Design review: a minibinder against a Bacillaceae substrate-binding protein

The surface that the starting binder covered on this substrate-binding domain-containing protein consisted mostly of loops, with a short strand and the edge of a helix. It mixed prolines and other nonpolar side chains with charged groups and accessible backbone.

Target sequence: MSIACSSLVSQRFLPSILGDYTNAYPKVAIDLVTGISEDIKREHKNYHVCIIRGQKLKETVSELLFEDPLYMFDTEPFPEDKLKERPLISFKSDDSMHELVDNWLYHHQEDIQPIKMLHVDQIETCKQFMQQGLGMAVLPKSVSDGLMKNYPHIPLRLEGKPVTRDTWVCYQEGVRRLPQVDQFLSALFNKKFL

Starting binder, 88 residues: SRAFLRPLASDAGRPAKDIEPMLSFVAWILRREGIDDARSEVEARLTARFEGDDGELTADEVEARITRAARESLSPERFARFEALLRR

Predicted starting complex, target first:
């Protein structure tokens, strides 16, 4: 059974899912590739199951696994007179993540207009820089549980709804005829992610 | 001022059950004023005031609940310091 999985899901959720799966089905061979969602989408036909973040693949059966709300974090509240001078720290991600953040900033430009940017390669680096007071950071809830209690943050919302980065499972029609794939998909649908 | 609370008051208000941003703001005030020893009591009273509330809140309603929890938890002198920073 071949699986492609986005880096965040493979780090945060997939280990326990595969641990339980391999205990239940020890004879199933698993081929796993992890990486960024854009690469997985491009090569999706090479895999039985793809787990991606952002937008679903329209040419596949795509099912929502979970919604991941976005929050803006800092070490201090967002005072009106300092929001333009406060750096925004961004991490390397796909275009769909950047578009969510940019759209929210556009609709809140009267309150928050960061002029300075810090670009880092990894989400953990972004988190660590924010924790040292180097700027504001937009982080999904899935990597922010340790931050919620001790760092000022605001939820990203538009039109009364949370801004979320969605996680999808994608597969070709008919792949569920393979018992090992159907069983893995069932394990995914039974998982409580957030 | 209420600059921190303004982005929390979305077009439709904010869900009362989404309490973590408010707890993080309260914790920041207490640390800044050097009264972080009262944190557990203020947080417990604030949490209790949101328990079971499925409604949505304006920034004014959020501020009122924070103020009440702090008033009930802090000495008058400590509350005055808390309130002064809250309204900044």
């Amino acid at each position: 059974m071949s699986i492609a999985c986005s880096s965040l899901v493979s780090q945060r959720f997939l280990p326990s899912i595969l641990g339980d799966y391999t205990n239940a089905y020890p004879k199933v061979a698993i081929d796993l590739v992890t990486g960024i969602s854009e690469d997985i989408k491009r090569e999706h036909k090479n895999y039985h199951v793809c787990i991606i973040r952002g937008q679903k693949l329209k040419e596949t059966v795509s099912e929502l696994l979970f919604e991941d709300p976005l929050y803006m974090f800092d070490t201090e509240p967002f005072p009106e007179d300092k929001l333009k001078e406060r750096p925004l720290i961004s991490f390397k991600s796909d275009d769909s993540m950047h578009e969510l953040v940019d759209n929210w900033l556009y609709h809140h430009q009267e309150d928050i207009q960061p002029i300075k940017m810090l670009h880092v390669d990894q989400i953990e680096t972004c988190k660590q820089f924010m924790q040292q007071g180097l700027g504001m950071a937009v982080l999904p809830k899935s990597v922010s549980d340790g931050l919620m209690k001790n760092y000022p943050h605001i939820p990203l919302r538009l039109e009364g709804k949370p801004v979320t980065r969605d996680t999808w499972v994608c597969y070709q029609e008919g792949v569920r005829r393979l018992p090992q794939v159907d069983q893995f998909l069932s394990a995914l649908f039974n998982k409580k992610f957030l | 001022s209420r600059a921190f609370l303004r982005p929390l008051a979305s077009d439709a208000g904010r869900p009362a059950k989404d309490i973590e941003p408010m707890l993080s703001f309260v914790a920041w005030i207490l640390r800044r004023e050097g009264i972080d020893d009262a944190r557990s009591e203020v947080e417990a009273r604030l949490t209790a005031r949101f328990e079971g509330d499925d409604g949505e809140l304006t920034a004014d309603e959020v501020e009122a609940r924070i103020t009440r929890a702090a008033r009930e938890s802090l000495s008058p002198e400590r509350f005055a310091r808390f309130e002064a920073l809250l309204r900044r």

All structures and binding effects described here were computed, and none was checked by experiment. Each variant was made from the best design at that point, called the template, and compared with it. Mutations always refer to the binder.

1. L8V shortened a leucine in the first helix that only grazed target H153, I154 and P155. The predicted binding verdict was strongly unfavorable, and the template was kept. The variant could not be placed reliably on the target. Such light contacts hardly explain this, though β-branched valine may have suited the helix less well than leucine.

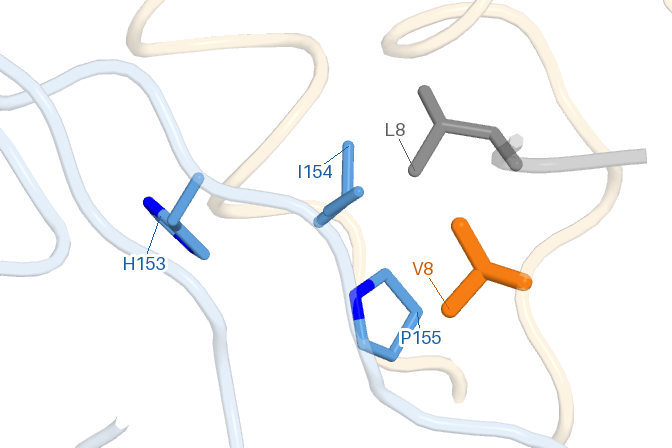
L8V near target H153, I154 and P155, with the old side chain gray, the new one orange and target residues blue. In every panel, a dashed line is a polar contact in that particular model; only those that persist from model to model count as bonds in the text.

2. D11H replaced a binder loop aspartate that had no consistent contact with the target. Predicted affinity went down sharply, and D11 stayed. No dependable binding pose emerged. The contacts offered no explanation, but the loop may have needed a small or acidic residue to hold its shape.

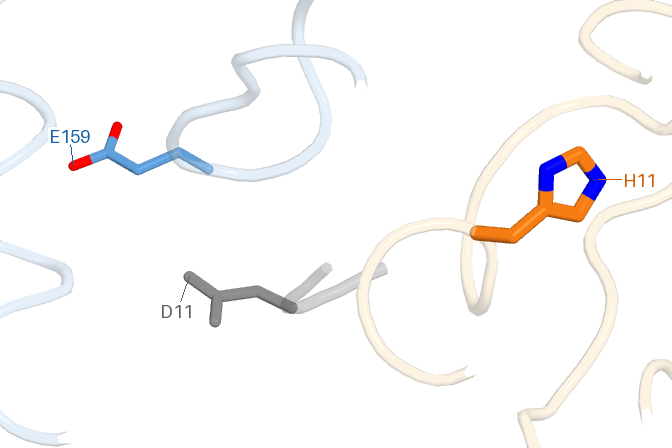
D11H near target E159.

3. S1H enlarged the binder's first residue, which had only brushed target E80. Relative to the template, the modeled interaction became stronger, and this variant became the template. The histidine rested against target P77, so the gain plausibly came from its ring covering some of the proline's nonpolar surface.

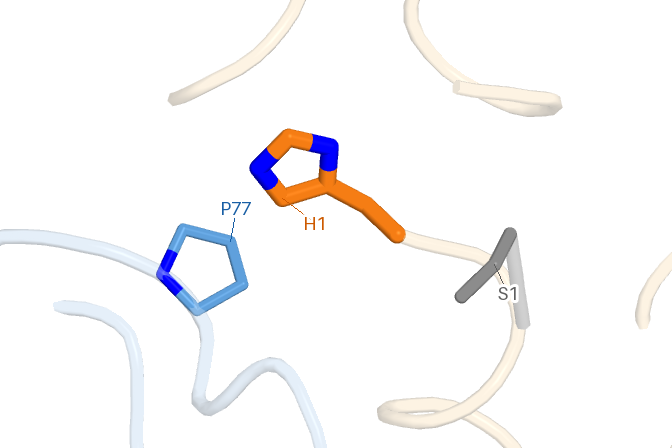
S1H beside target P77.

4. R6Y and R39G removed a pair of arginines. In the first helix, R6 had formed salt bridges with target E80 and D111; in the third, R39 had hydrogen-bonded to target N150 and the backbone of K149. The computed verdict was strongly unfavorable, and neither mutation was kept. The binder no longer had a convincing placement. Tyrosine lacks the charge and glycine the side chain for those interactions, so either mutation could have been responsible.

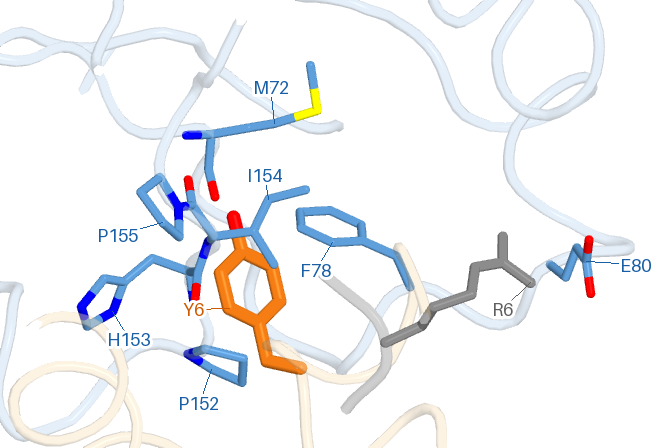
R6Y with nearby target residues including F78, E80 and I154.

5. D11N and D18G neutralized two binder loop aspartates. In this template, D11 lay against target R157 and formed a salt bridge with it, while D18 hydrogen-bonded to target Y71. Predicted affinity fell steeply, and both aspartates stayed. The resulting pose was unreliable. Losing the charge pair or the hydrogen bond, or loosening the loop with glycine, could each have contributed.

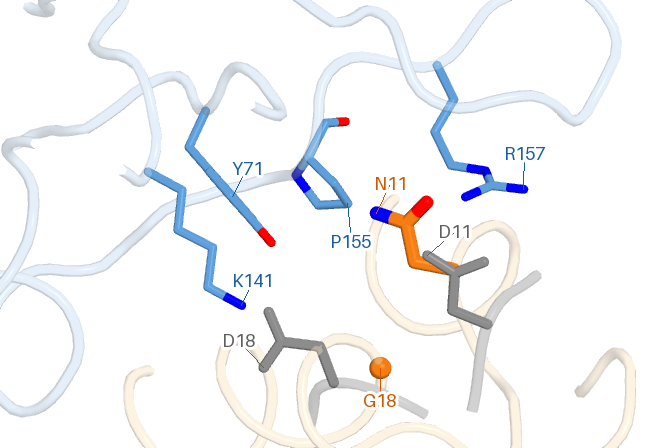
D11N and D18G with target Y71, K141, P155 and R157.

6. E20R reversed the charge of a second-helix residue that leaned on target M148. The interaction was predicted to be much weaker, so the template stood. No well-defined complex was obtained. With target K141 and K149 nearby, a longer, positive side chain may have met repulsion or crowding.

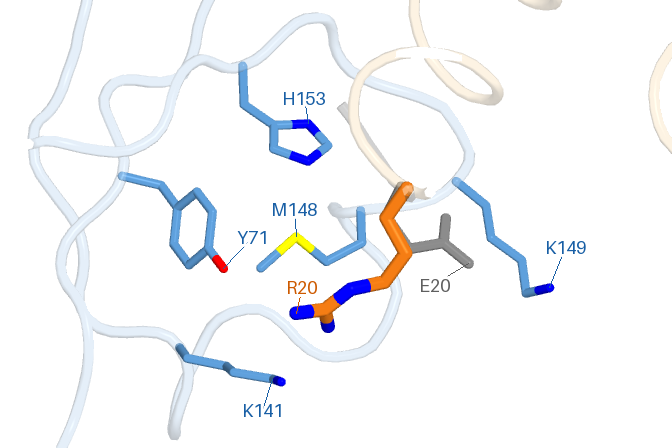
E20R near target K141, M148, K149 and H153.

7. P7A replaced a proline in the first helix that sat against target I154. The predicted verdict was favorable, and P7A joined S1H in the template. Alanine kept the contact with I154. Since it found no new partner, the benefit may have come from the backbone: alanine restores the amide hydrogen that proline lacks and fits a helix more readily.

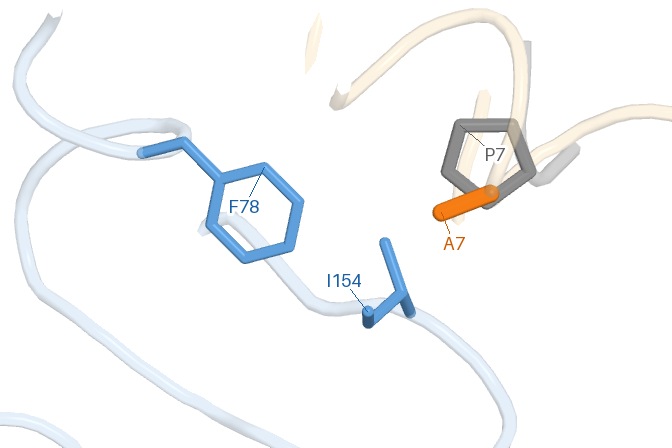
P7A beside target F78 and I154.

8. R6N and P21H changed the arginine then paired with target D111 and a second-helix proline nestled against target H153 and P155. Predicted affinity dropped a long way, and both mutations were discarded. The binder's position became uncertain. Asparagine could not supply a salt bridge, and histidine may have been too bulky for the proline's place, but their effects were not separated.

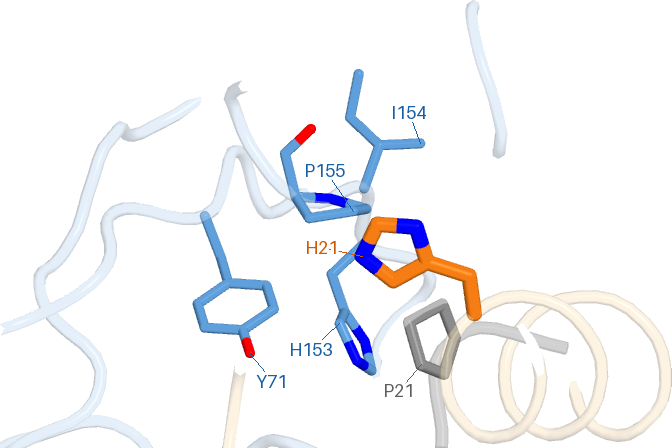
P21H near target Y71, H153, I154 and P155.

9. I35L exchanged one hydrophobic residue for its isomer in the third helix, with no sustained target contact to begin with. The modeled interaction was about as strong as before, and the template was unchanged. Leucine also stayed clear of the target. Binder E20 lost its contact with target M148, which suggested that this contact alone mattered little.

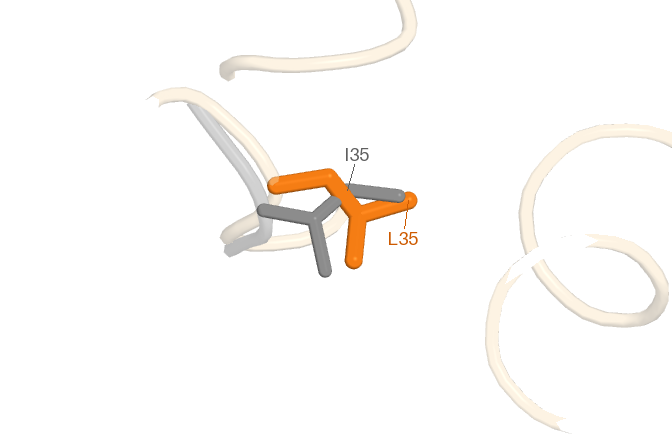
I35L, with no target residue close enough to be drawn.

10. F4M and E20D altered a first-helix phenylalanine set among target P77, F78, P152, H153 and I154, along with the glutamate next to target M148. The computed verdict was strongly unfavorable, and neither was carried forward. There was no trustworthy pose to inspect. Flexible methionine may have filled the ring's place poorly, although the shorter acid at position 20 could also have contributed.

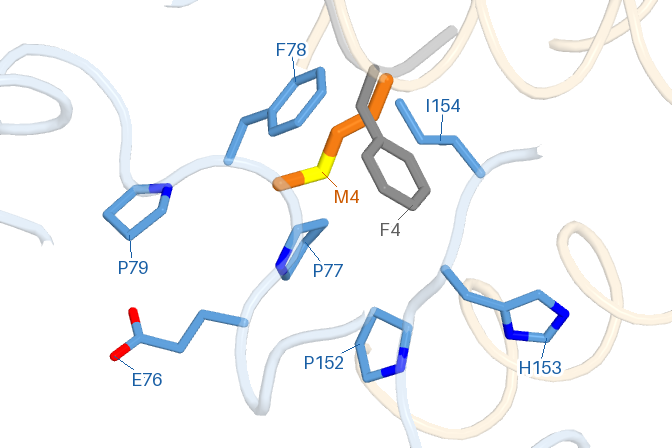
F4M among target residues including P77, F78, P152, H153 and I154.

11. H1N put a smaller amide in place of the histidine resting on target P77. Predicted affinity went down, and the histidine stayed. Asparagine made only glancing contact with target P77 and E80. Much like the starting serine, it seemed to find little hold there in this template.

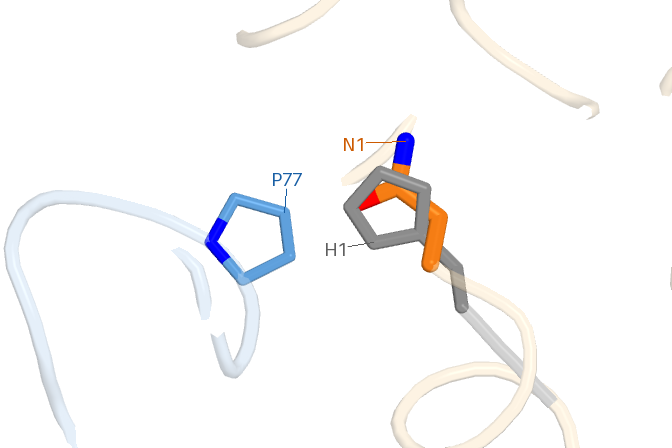
H1N beside target P77.

12. F4L changed only the phenylalanine surrounded by target P77, F78 and P152 through I154. The predicted interaction became much weaker, and F4 was retained. The variant had no reliable binding arrangement. Because leucine is also hydrophobic, the site probably required the size and flat shape of the aromatic ring, a reading consistent with the variant containing F4M.

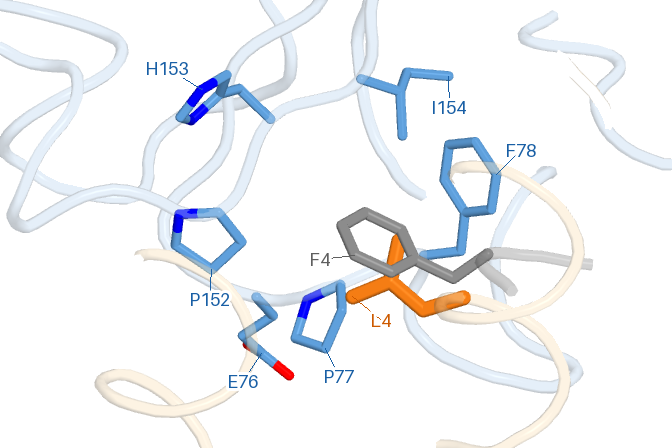
F4L among target residues including P77, F78, P152, H153 and I154.

13. A3R placed a long, positive side chain in the first helix, where alanine touched target D111. The predicted verdict was neutral, and the template stood. Arginine formed a salt bridge with target E80 and lay against L83 and D111. The cost of desolvating and ordering a flexible side chain may have canceled the value of those contacts.

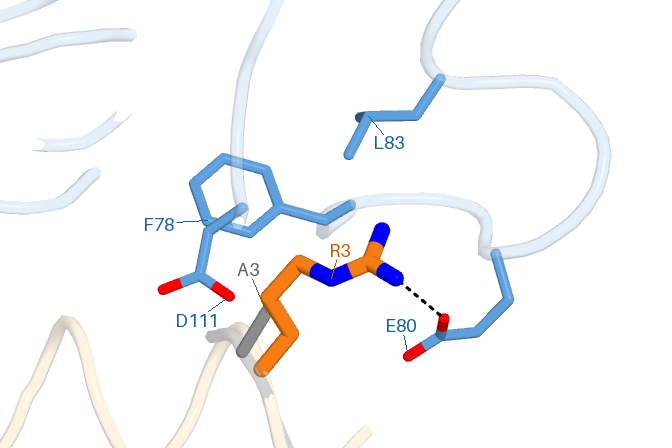
A3R with target F78, E80, L83 and D111.

14. S24R enlarged a second-helix serine that hydrogen-bonded to target H153 and the backbone of Y151. Predicted affinity fell sharply, and S24 stayed. No credible pose remained. A serine making such bonds sits close to the target, so arginine probably lacked room as well as the geometry to reproduce them.

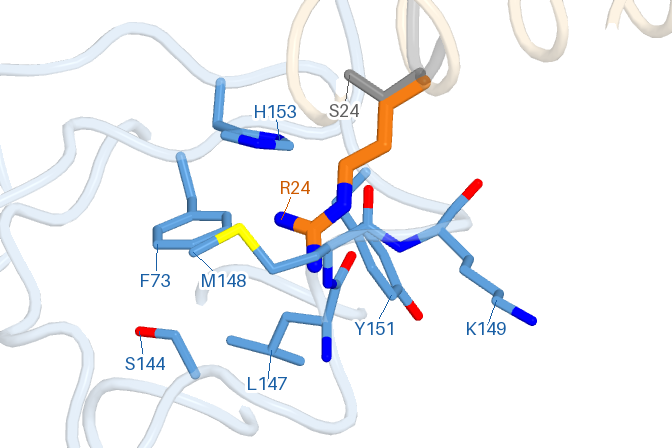
S24R near target residues including M148, K149, Y151 and H153.

15. H1S and R14H restored the original first residue and changed a binder loop arginine. H1 had rested on target P77, while R14 had touched target G160 and hydrogen-bonded to its backbone. The modeled interaction became stronger, and the pair entered the template. S1 now hydrogen-bonded to the backbone of target F78, and H14 lay against target P155. Elsewhere, binder S10 gained a hydrogen bond to target H108, and binder D11 gained contact with target L158 and a hydrogen bond to the E159 backbone. Binder A7 lost contact with target I154, and binder D18 lost its bond to target Y71. The loop seemed to have settled into a better fit, though neither mutation could be credited alone.

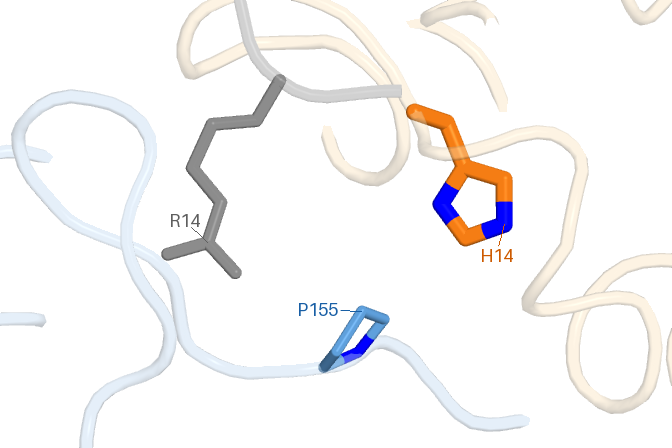
R14H beside target P155.

16. F25Y added a hydroxyl to a second-helix ring lying against target P77. The predicted verdict was neutral, and phenylalanine was kept. Tyrosine preserved the contact, suggesting that the ring did the work and the hydroxyl was merely tolerated.

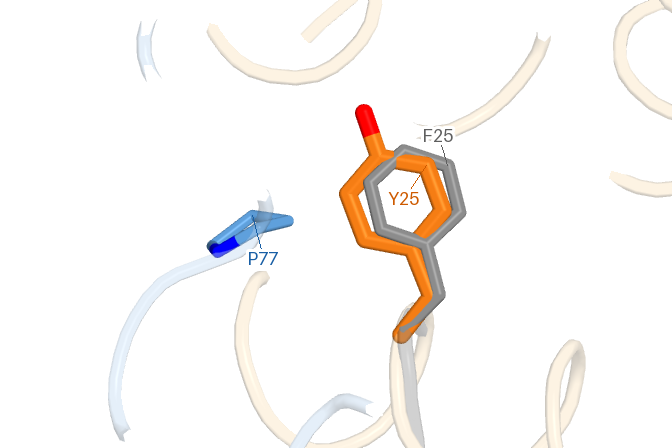
F25Y beside target P77.

17. A38E introduced an acid in the third helix, where alanine had no regular contact with the target. Predicted affinity went down substantially, and the template was unchanged. Glutamate made no lasting contact either, but the pose shifted. Binder S1 and A7 lost their interactions with target F78, and binder S10 lost its bond to target H108. The effect appeared indirect, and the contacts did not reveal its cause.

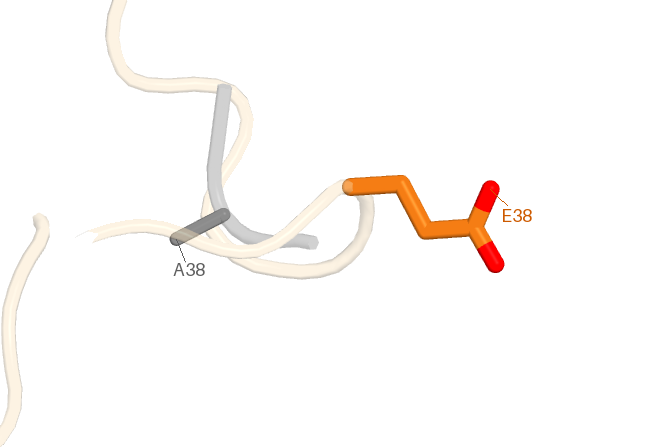
A38E, with no target residue close enough to be drawn.

18. E20N and S24D moved a negative charge along the second helix. E20 had only skimmed target M148, K149 and H153, whereas S24 hydrogen-bonded to H153 and the Y151 backbone. The interaction was predicted to be much weaker, and both mutations were dropped. The complex could not be modeled with confidence. Aspartate cannot normally donate a hydrogen bond as serine does and is costly to bury, but E20N may have shared the responsibility.

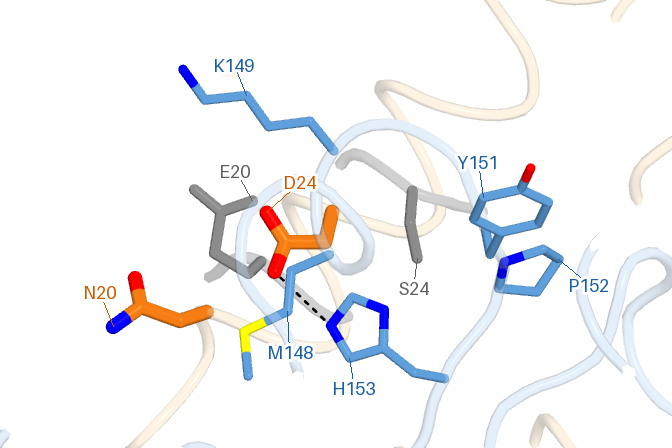
S24D and E20N with target M148, K149, Y151, P152 and H153.

The best design overall was variant 15. With position 1 back to serine, it differed from the start only by P7A and R14H. Its predicted binding was far better than the starting binder's, and its interface was modeled with confidence.

Final sequence: SRAFLRALASDAGHPAKDIEPMLSFVAWILRREGIDDARSEVEARLTARFEGDDGELTADEVEARITRAARESLSPERFARFEALLRR

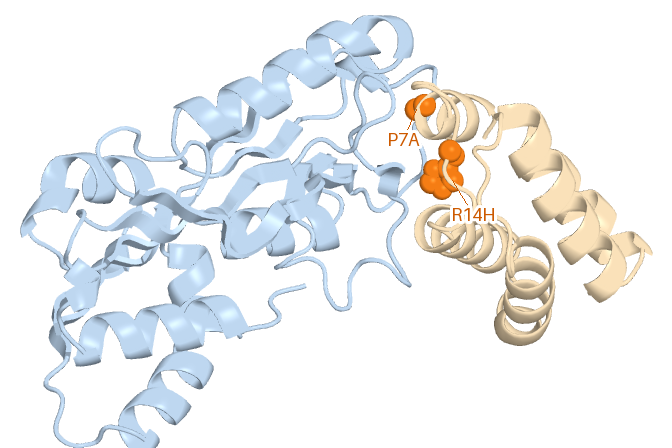
The final complex, with the target pale blue, the binder pale orange and the side chains that differ from the start shown as orange spheres.

The predictions favored aromatic and compact nonpolar side chains over the target's P77, F78 and P152 to P155. Binder F4 was central, with W28 against target E76, P77 and P152, and either phenylalanine or tyrosine at binder position 25. Alanine was preferred to proline at binder position 7 and leucine to valine at position 8, while binder P21 covered target H153 and P155. W28 was never varied, and P21 only as part of a pair.

Around that center, the models favored polar groups that could reach the target's backbone. These included a small hydroxyl at binder position 24 for target Y151 and H153, and binder D11 for target L158 to G160. Binder R31 and R39 bonded to the target's K149 and N150 loop, and binder R6 paired with target E80 or D111, although none of these arginines was tested alone. Histidine at binder position 14 was favored together with serine at position 1.

The predictions argued against an aliphatic replacement for binder F4, histidine at position 11, arginine at positions 20 or 24, and glutamate at position 38. An extra salt bridge from position 3 brought no predicted gain, so preserving the close fit of the existing interface appeared to matter more than adding charge at its edge.